# Designing a nanobody against a methylated-DNA methyltransferase domain

The target was a methylated-DNA-[protein]-cysteine S-methyltransferase DNA binding domain-containing protein from the Terrabacteria group.

Target sequence: MNGTFHSVYEIVARIPEGKVATYGQIAQMLGKPRGARLVGWAMRAAPEHLDLPCHRVINRLGEMAPDYVFGGAHIQRALLEGEGVTFDRHGRVNMERHRWIG

Starting nanobody, numbered sequentially along the chain: QVQLVESGGGLVQAGDSLRVSCAGSGFTSNVPITGWFRQAPGKEREFVASIRRNGSTGYADSVRGRFTISRDNAESMMYLQMNSLKPEDTAVYYCAAILSFRDSSGQLRVRRYWGQGTQVTVSS

Computed backbone of the complex, before any changes:
Amino acid sequence: MNGTFHSVYEIVARIPEGKVATYGQIAQMLGKPRGARLVGWAMRAAPEHLDLPCHRVINRLGEMAPDYVFGGAHIQRALLEGEGVTFDRHGRVNMERHRWIG
Amino acid sequence: QVQLVESGGGLVQAGDSLRVSCAGSGFTSNVPITGWFRQAPGKEREFVASIRRNGSTGYADSVRGRFTISRDNAESMMYLQMNSLKPEDTAVYYCAAILSFRDSSGQLRVRRYWGQGTQVTVSS
């Protein structure tokens, strides 16, 4: 198992219901402030059996992943809305309200 | 235990319509987010359509305007009506569901479920 990927999954698992984290934020928490791309690769490799809240990970602008597993951006948004996450008129998460302070 | 069983696939001609069905069991109190995916030979499984808990729908661009997803919650059934079928629509069609539940520690978990698939073949 890739030890860095495991560390990404540990952080993602801690993102609370109703909150979101960015790829860059997770990378910074790993001590890898330029590692947002690595976090993206780890998320794509996430085993389904871990039941990780991958839907709570978004880009720095608060945008959904267009290739989010299981139906893309519309599914990710629906999962977040079910947790009480709100969006602006451009479809971006209200980051002031919902960003996880880690 | 959640189970999903697809039916209604078959061989049709280009331009025909076909309806595939998905019977769900093991859902207790929650209406899941459900959808259809498909996988053509040699390709990755791709999103086709979804229907959310509130009844709103989403479609892949390649099927928008031709396919309609619907759900009958009383019967635990989901349907995909496929009109104006093209040879490119040939694939195994999979029913899928996403359920939220609270684990024993009170944390909200999201779990994905897949059916076995039903073959749809569209000849030219």
């Amino acid at each position: 198992m890739n030890g860095t990927f495991h560390s990404v999954y540990e952080i993602v698992a801690r993102i609370p219901e109703g909150k979101v984290a960015t790829y860059g934020q997770i990378a910074q928490m790993l001590g890898k402030p330029r590692g947002a791309r690595l976090v993206g690769w780890a998320m794509r490799a996430a085993p389904e059996h871990l039941d990780l809240p991958c839907h709570r990970v978004i880009n720095r602008l608060g945008e959904m992943a267009p290739d989010y597993v299981f139906g893309g951006a519309h599914i990710q948004r629906a999962l977040l809305e079910g947790e009480g996450v709100t969006f602006d008129r451009h479809g971006r998460v209200n980051m002031e309200r919902h960003r996880w302070i880690g | 235990q959640v189970q999903l069983v697809e039916s209604g696939g078959g061989l049709v001609q280009a331009g025909d319509s076909l309806r595939v069905s998905c019977a769900g069991s093991g859902f207790t109190s929650n209406v899941p987010i459900t959808g259809w995916f498909r996988q053509a030979p040699g390709k990755e499984r791709e999103f086709v359509a979804s229907i959310r808990r509130n009844g709103s729908t989403g479609y892949a661009d390649s099927v928008r305007g031709r396919f309609t997803i619907s759900r009958d919650n009383a019967e635990s059934m989901m349907y995909l009506q496929m009109n104006s079928l093209k040879p490119e629509d040939t694939a195994v069609y999979y029913c899928a569901a996403i359920l939220s539940f609270r684990d024993s520690s009170g944390q909200l978990r999201v779990r994905r479920y897949w059916g076995q698939g039903t073959q749809v073949t569209v000849s030219s």

All structures and binding outcomes here are computational predictions, and none has been measured.

## The target helix from His74 to Leu79

The first variant was R52L/A96Q. The binder's Arg52, in CDR2, had rested on the target's Ala78, and Ala96, in CDR3, on the target's Phe70. The result was a large predicted gain, and both mutations were carried forward. Leu52 lay against His74, Ile75 and Ala78, Gln96 made no lasting contact, and the binder's Trp114 gained a hydrogen bond to Glu48. Leucine plausibly suited this largely nonpolar patch, though the two mutations were not separated.

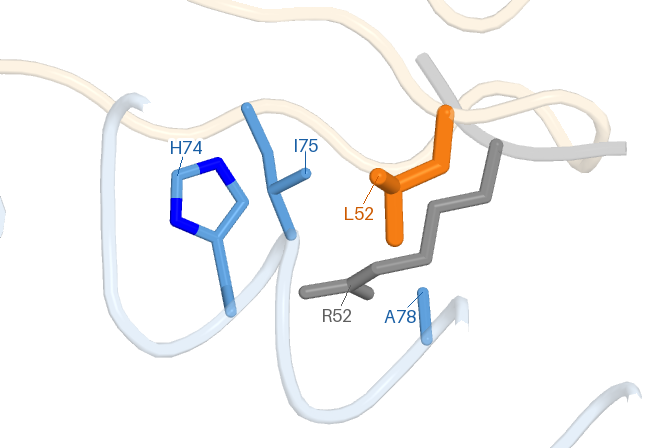
R52L beside the target's His74, Ile75 and Ala78, with the old side chain gray, the new one orange and target residues blue. Throughout, dashed lines are the polar contacts of just the one model drawn; the text goes by what most predictions agree on, which may be fewer bonds.

I33V shortened a CDR1 side chain that touched the target's Ile75 and Leu79. It ranked worse than the best design so far. Valine kept Ile75 but no longer reached Leu79, a loss of packing that apparently outweighed a new backbone hydrogen bond from the binder's Leu108 to Arg56.

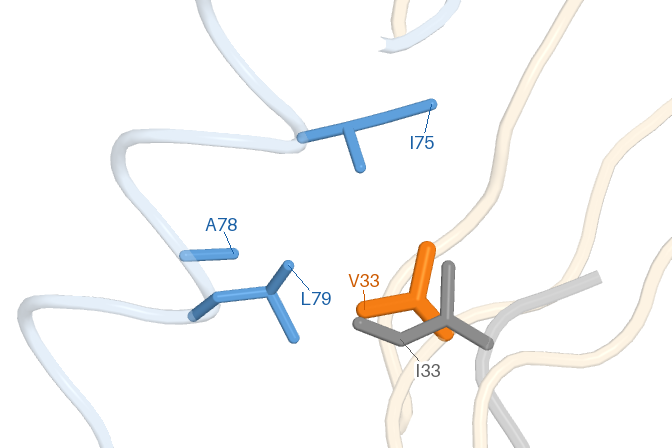
I33V with the target's Ile75, Ala78 and Leu79.

I33V/S105N paired that mutation with one at CDR3's Ser105, which had no stable contact. This was a large predicted loss. Asn105 made no steady contact either, and the Leu108 hydrogen bond reappeared, but now both Val33 and the binder's Val110 missed Leu79. Leaving that leucine less covered may explain the steeper drop.

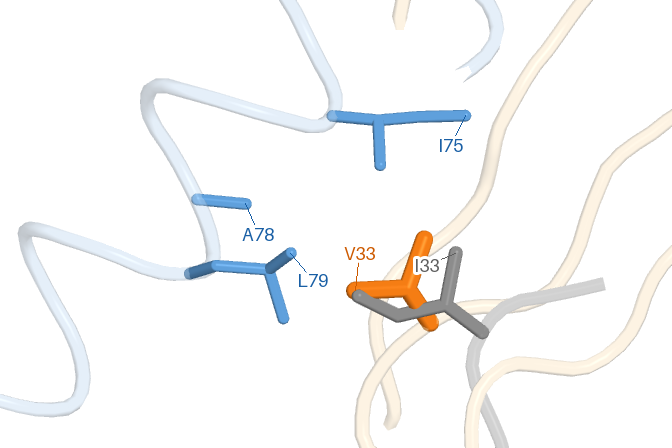
I33V, from I33V/S105N, near the target's Ile75, Ala78 and Leu79.

S50H/L52P changed CDR2, where Ser50 hydrogen-bonded to the target's His74 and touched Ile75, next to Leu52's patch on the helix. The pair was expected to hurt badly, and no reliable binding arrangement emerged. Histidine may have crowded the site, or proline may have distorted the backbone.

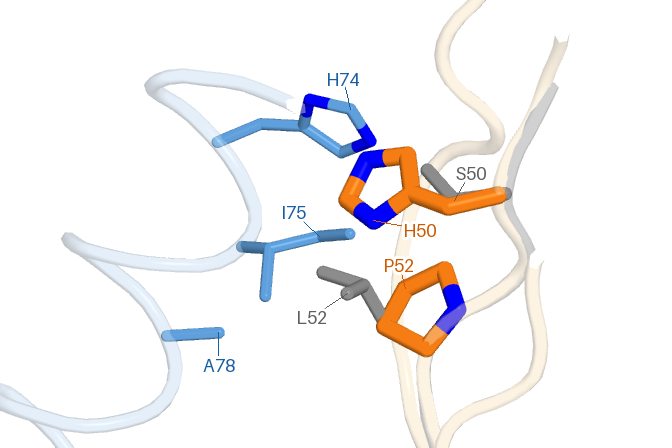
S50H/L52P overlaid on the earlier design's pose, with the target's His74, Ile75 and Ala78.

I33W put tryptophan where the binder's isoleucine met Ile75 and Leu79. It ranked far worse, and the nanobody could not be placed with confidence. The large, rigid ring was probably too much for this space.

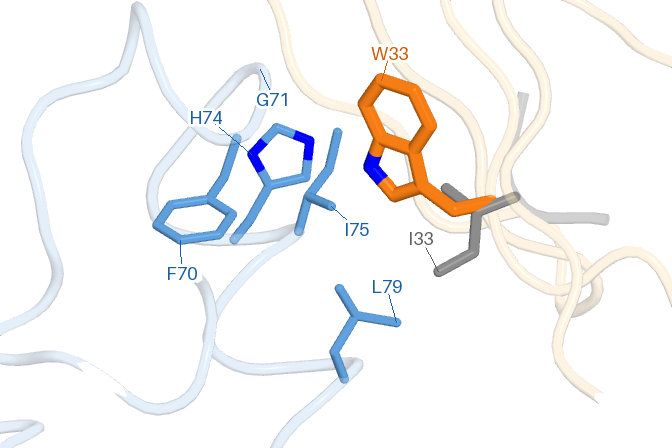
I33W overlaid on the earlier design's pose, among the target's Phe70, Gly71, His74, Ile75 and Leu79.

## CDR3 and the surface around Phe70, Asp51 and Glu17

Q96A/L99A/D103N altered CDR3 residues that all lacked steady target contacts, returning position 96 to alanine. It was predicted to be advantageous and became the best design so far. Ala96 met the target's Phe70 again, the binder's Ile33 and Phe47 joined it, and Ser50 hydrogen-bonded to Phe70's backbone. Ala99 and Asn103 stayed off the target, while the Phe37–Gly71, Ser50–Ile75 and Leu52–His74 packing contacts lapsed. Closer enclosure of the Phe70 ring is a likely reason for the gain, but no single mutation can take the credit.

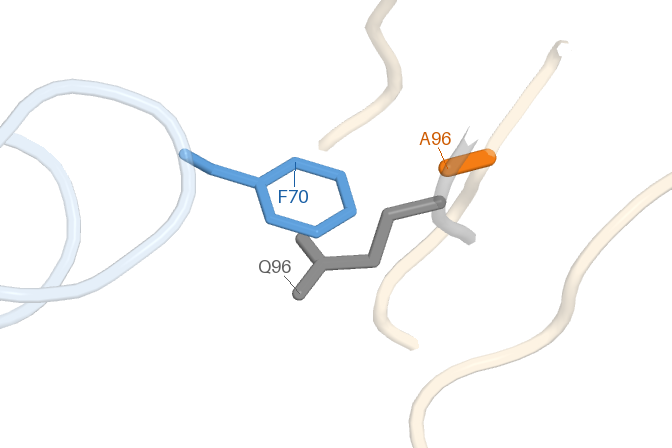
Q96A next to the target's Phe70.

F101G removed a CDR3 ring that lay against the target's Asp51. The predicted loss was large. Glycine kept no contact, and although Ser50 bonded to His74 and Val110 reached Leu79, these did not compensate. Besides giving up packing, glycine may have made the loop too flexible.

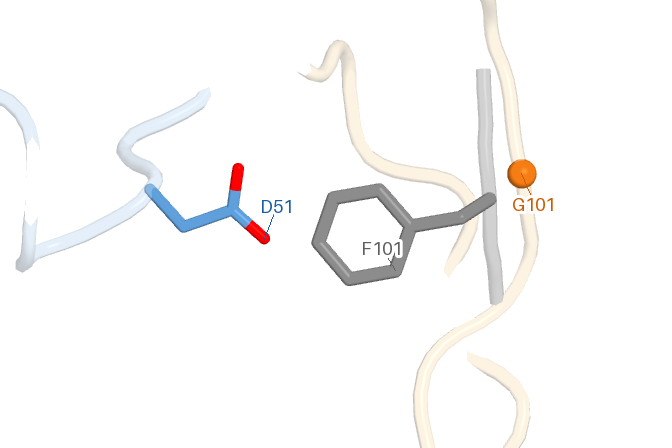
F101G beside the target's Asp51.

S100R lengthened a CDR3 residue with no regular target contact. This mutation was expected to help, and it was kept. Arg100 only grazed the target's Ala78, Leu79 and Gly82, and the binder's Ile98 lost its contact with Leu79, so the contacts do not explain the gain. A general attraction to nearby acidic residues is one possibility.

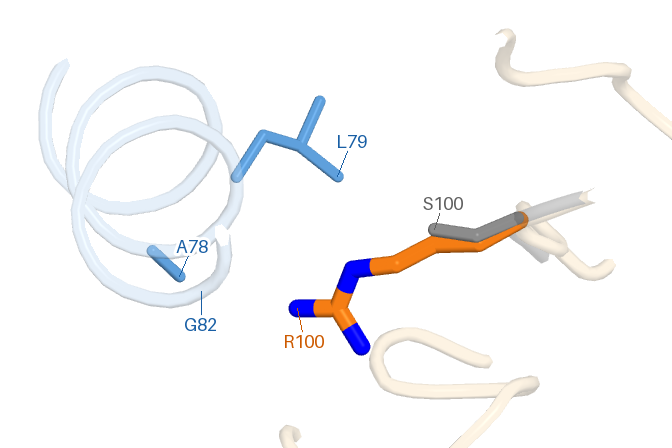
S100R near the target's Ala78, Leu79 and Gly82.

The binder's Leu108 sat against the target's Glu17 and Glu83, with its backbone bonded to Arg56. Replacing it, in L108E, was predicted to be damaging. The backbone bond and the Glu17 contact survived, but the Glu83 contact did not, and the new carboxylate lay close to Glu17's. Repulsion between like charges was the likely cost.

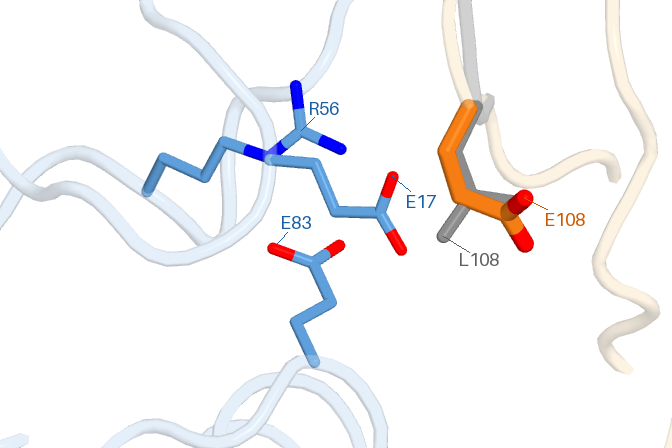
L108E with the target's Glu17, Arg56 and Glu83.

## The binder's side chains facing Ile75 and Ala78

I33R/L52F/A96F enlarged Ile33, which touched the target's Phe70, Ile75 and Leu79, along with Leu52 on Ala78 and Ala96 on Phe70. The variant ranked far worse and yielded no trustworthy pose. Extra bulk and a charge in this nonpolar region could both have contributed.

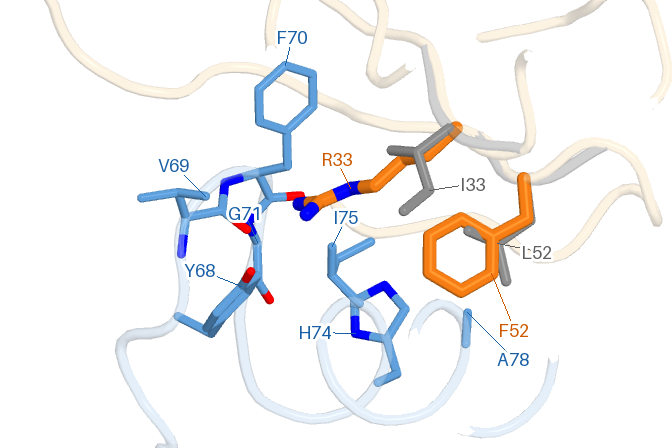
I33R and L52F overlaid on the earlier design's pose, with the target's Tyr68 to Gly71, His74, Ile75 and Ala78.

S50K/L52K placed lysines where the binder had bonded to Phe70's backbone and leaned on Ala78. A large predicted loss followed. Lys50 hydrogen-bonded to His74 and lay along His74 and Ile75 instead, while Lys52 scarcely reached Ala78. The exchange of contacts seems to have been a poor one, and neighboring positive charges may have added to the cost.

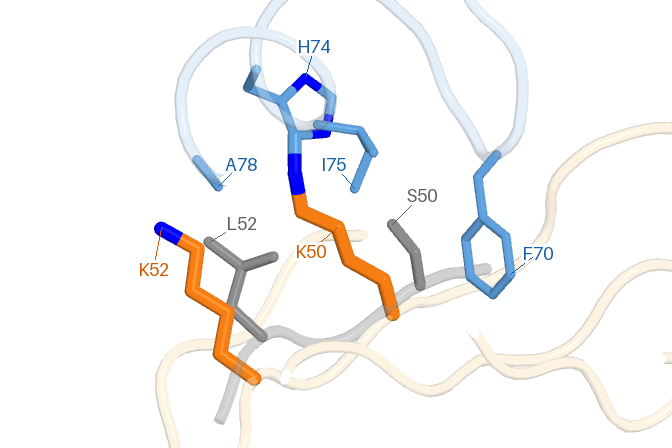
S50K/L52K facing the target's Phe70, His74, Ile75 and Ala78.

L52A trimmed only the leucine that covered the target's Ala78. It was expected to hurt. Alanine just brushed Ala78, and the design ranked worse even though the binder's Pro32 gained Leu79 and both Ser50 and the Gly58 backbone bonded to His74. This suggests that leucine's nonpolar reach mattered in itself.

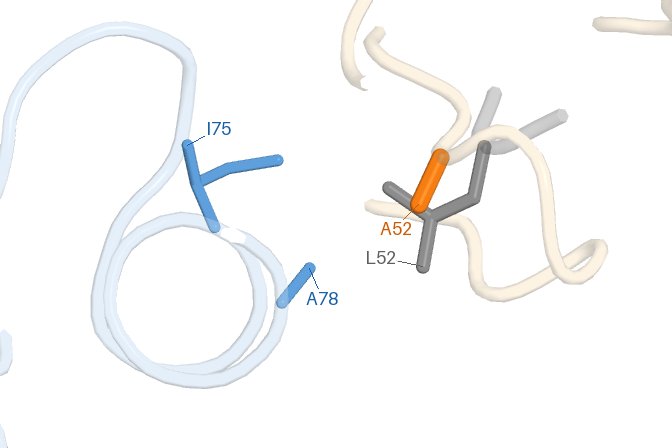
L52A beside the target's Ile75 and Ala78.

## The rim from Leu79 to Glu83

G58W/R100W/L108Y introduced aromatic rings at Gly58 in CDR2, which skimmed the target's His74, at Arg100, lightly against Ala78, Leu79 and Gly82, and at Leu108, on Glu17 and Glu83. It was predicted to be strongly damaging. Yet Trp58 packed against His74, Trp100 against Leu79 and Gly82, and Ile98 against Leu79, while Tyr108 kept leucine's contacts. The contacts offer no explanation, and more packing did not mean better predicted binding.

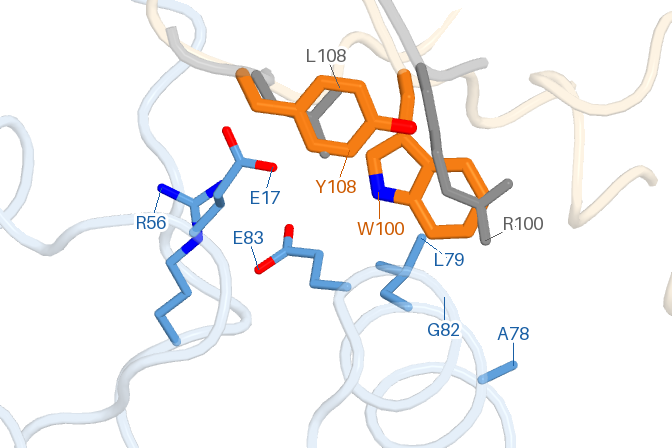
R100W and L108Y with the target's Glu17, Arg56, Ala78, Leu79, Gly82 and Glu83.

I98V/R100H/F101M changed the binder's Ile98 on Phe70, Arg100 at the edge of the helix and Phe101 on Asp51. The combination ranked far worse. Val98 held Phe70, and His100 settled on Leu79, Gly82 and Glu83, hydrogen-bonding to Glu83 and the Leu79 backbone. Ile33 and Val110 also gained helix contacts. However, Met101 lost Asp51, and Ser50 switched from Phe70's backbone to His74. The loss at position 101 echoed F101G, making it a suspect, though not a proven cause.

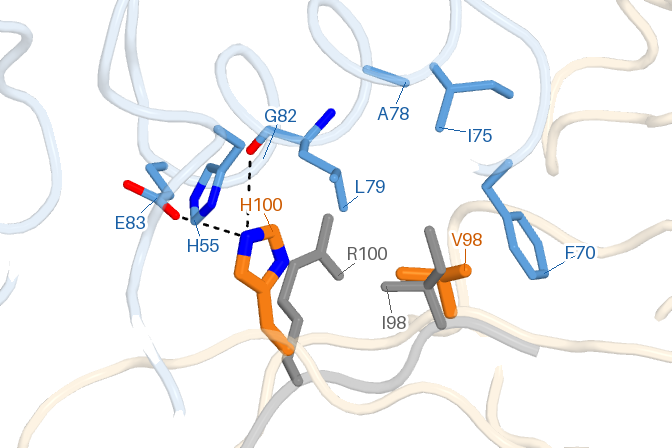
I98V and R100H with the target's His55, Phe70, Ile75, Ala78, Leu79, Gly82 and Glu83.

I33V/V110L shortened the binder's Ile33, on Phe70, Ile75 and Leu79, and lengthened Val110, on His55. The pair was predicted to be tolerated, ranking about level with the best design so far, and was not adopted. Val33 again missed Leu79, but Leu110 reached it while keeping His55, and Pro32 and Ile98 touched it too. Leu52 gained Ile75, and Arg109 lost its bond to Asp51's backbone. Other side chains may thus have supplied the cover on Leu79 that valine lacked.

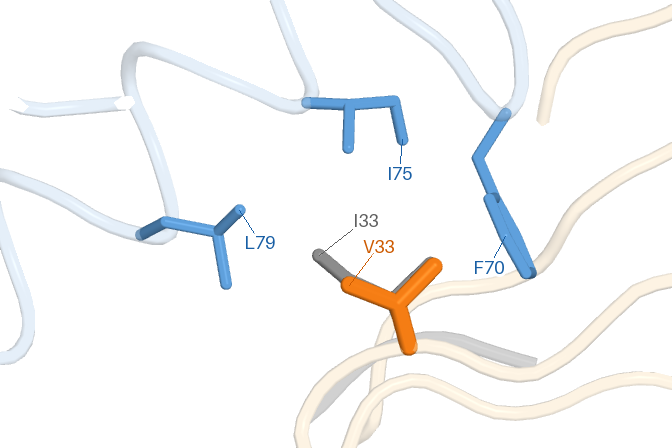
I33V, from I33V/V110L, with the target's Phe70, Ile75 and Leu79.

## Polar contacts at Glu17, Glu48 and the Phe70 loop

R102L/R112E replaced CDR3 arginines that formed salt bridges, Arg102 with the target's Glu17 and Arg112 with Glu48. Arg112 also lay against Phe70. The predicted loss was severe, with no dependable model of the complex. Removing those charge pairings and putting an acid opposite Glu48 probably undermined the fit.

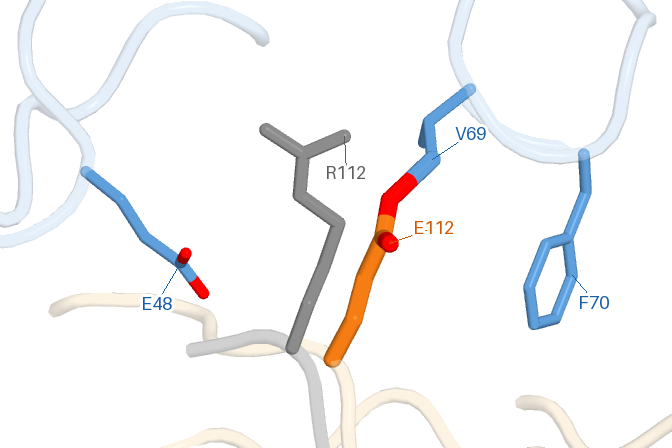
R112E overlaid on the earlier design's pose, near the target's Glu48, Val69 and Phe70.

S50E replaced the binder's serine that bonded to the backbone of Phe70. It ranked worse. Glu50 hydrogen-bonded to His74 and the Gly71 backbone and packed against His74 and Ile75, but the Phe70 bond went, as did Arg112's packing on that ring. The longer side chain may have disturbed the fit around Phe70.

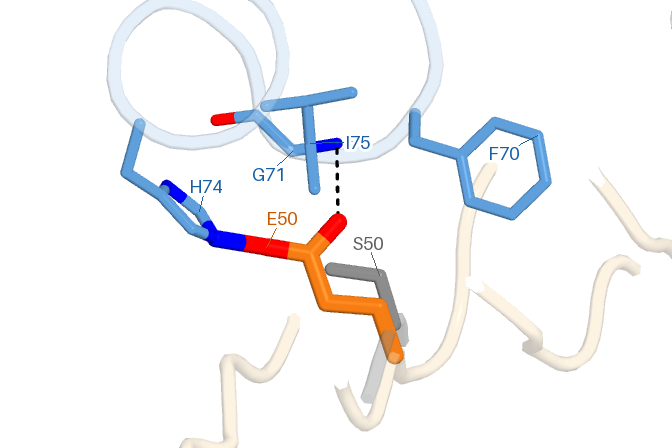
S50E with the target's Phe70, Gly71, His74 and Ile75.

## The whole interface

The best design overall came from the S100R variant and differed from the start by R52L/L99A/S100R/D103N. It ranked far better than the starting nanobody, and its interface was predicted with confidence.

Final sequence: QVQLVESGGGLVQAGDSLRVSCAGSGFTSNVPITGWFRQAPGKEREFVASILRNGSTGYADSVRGRFTISRDNAESMMYLQMNSLKPEDTAVYYCAAIARFRNSSGQLRVRRYWGQGTQVTVSS

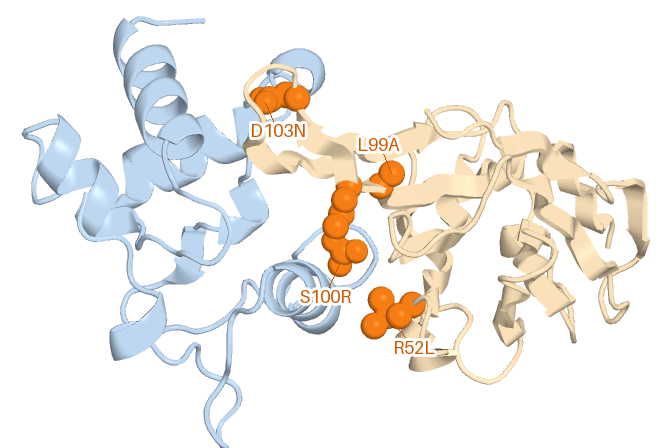
The final complex, with the target pale blue, the binder pale orange and side chains that differ from the start as orange spheres.

The predictions favor a close nonpolar fit around the target's Phe70, supplied by the binder's Ile33, Ala96 and Ile98 and the framework's Phe37 and Phe47, with a small Ser50 bonding to its backbone. On the adjacent helix, they favor medium aliphatic side chains: Leu52 on Ala78, and Ile33 on Ile75 and Leu79.

In CDR3, the favored designs pair Arg102, Arg111 and Arg112 with the target's Glu17, Asp51 and Glu48, respectively. They also keep Phe101 against Asp51, Arg109 bonded to the backbones of Ala13 and Asp51, Val110 on His55 and an uncharged Leu108 beside Glu17 and Glu83. Arginine is preferred at position 100 despite its light contact.

The predictions argue against tryptophan at 33, longer or charged residues at 50, trimming 52 or 101, and acids facing the target's glutamates. Shortening 33 also looks unfavorable unless other side chains cover Leu79.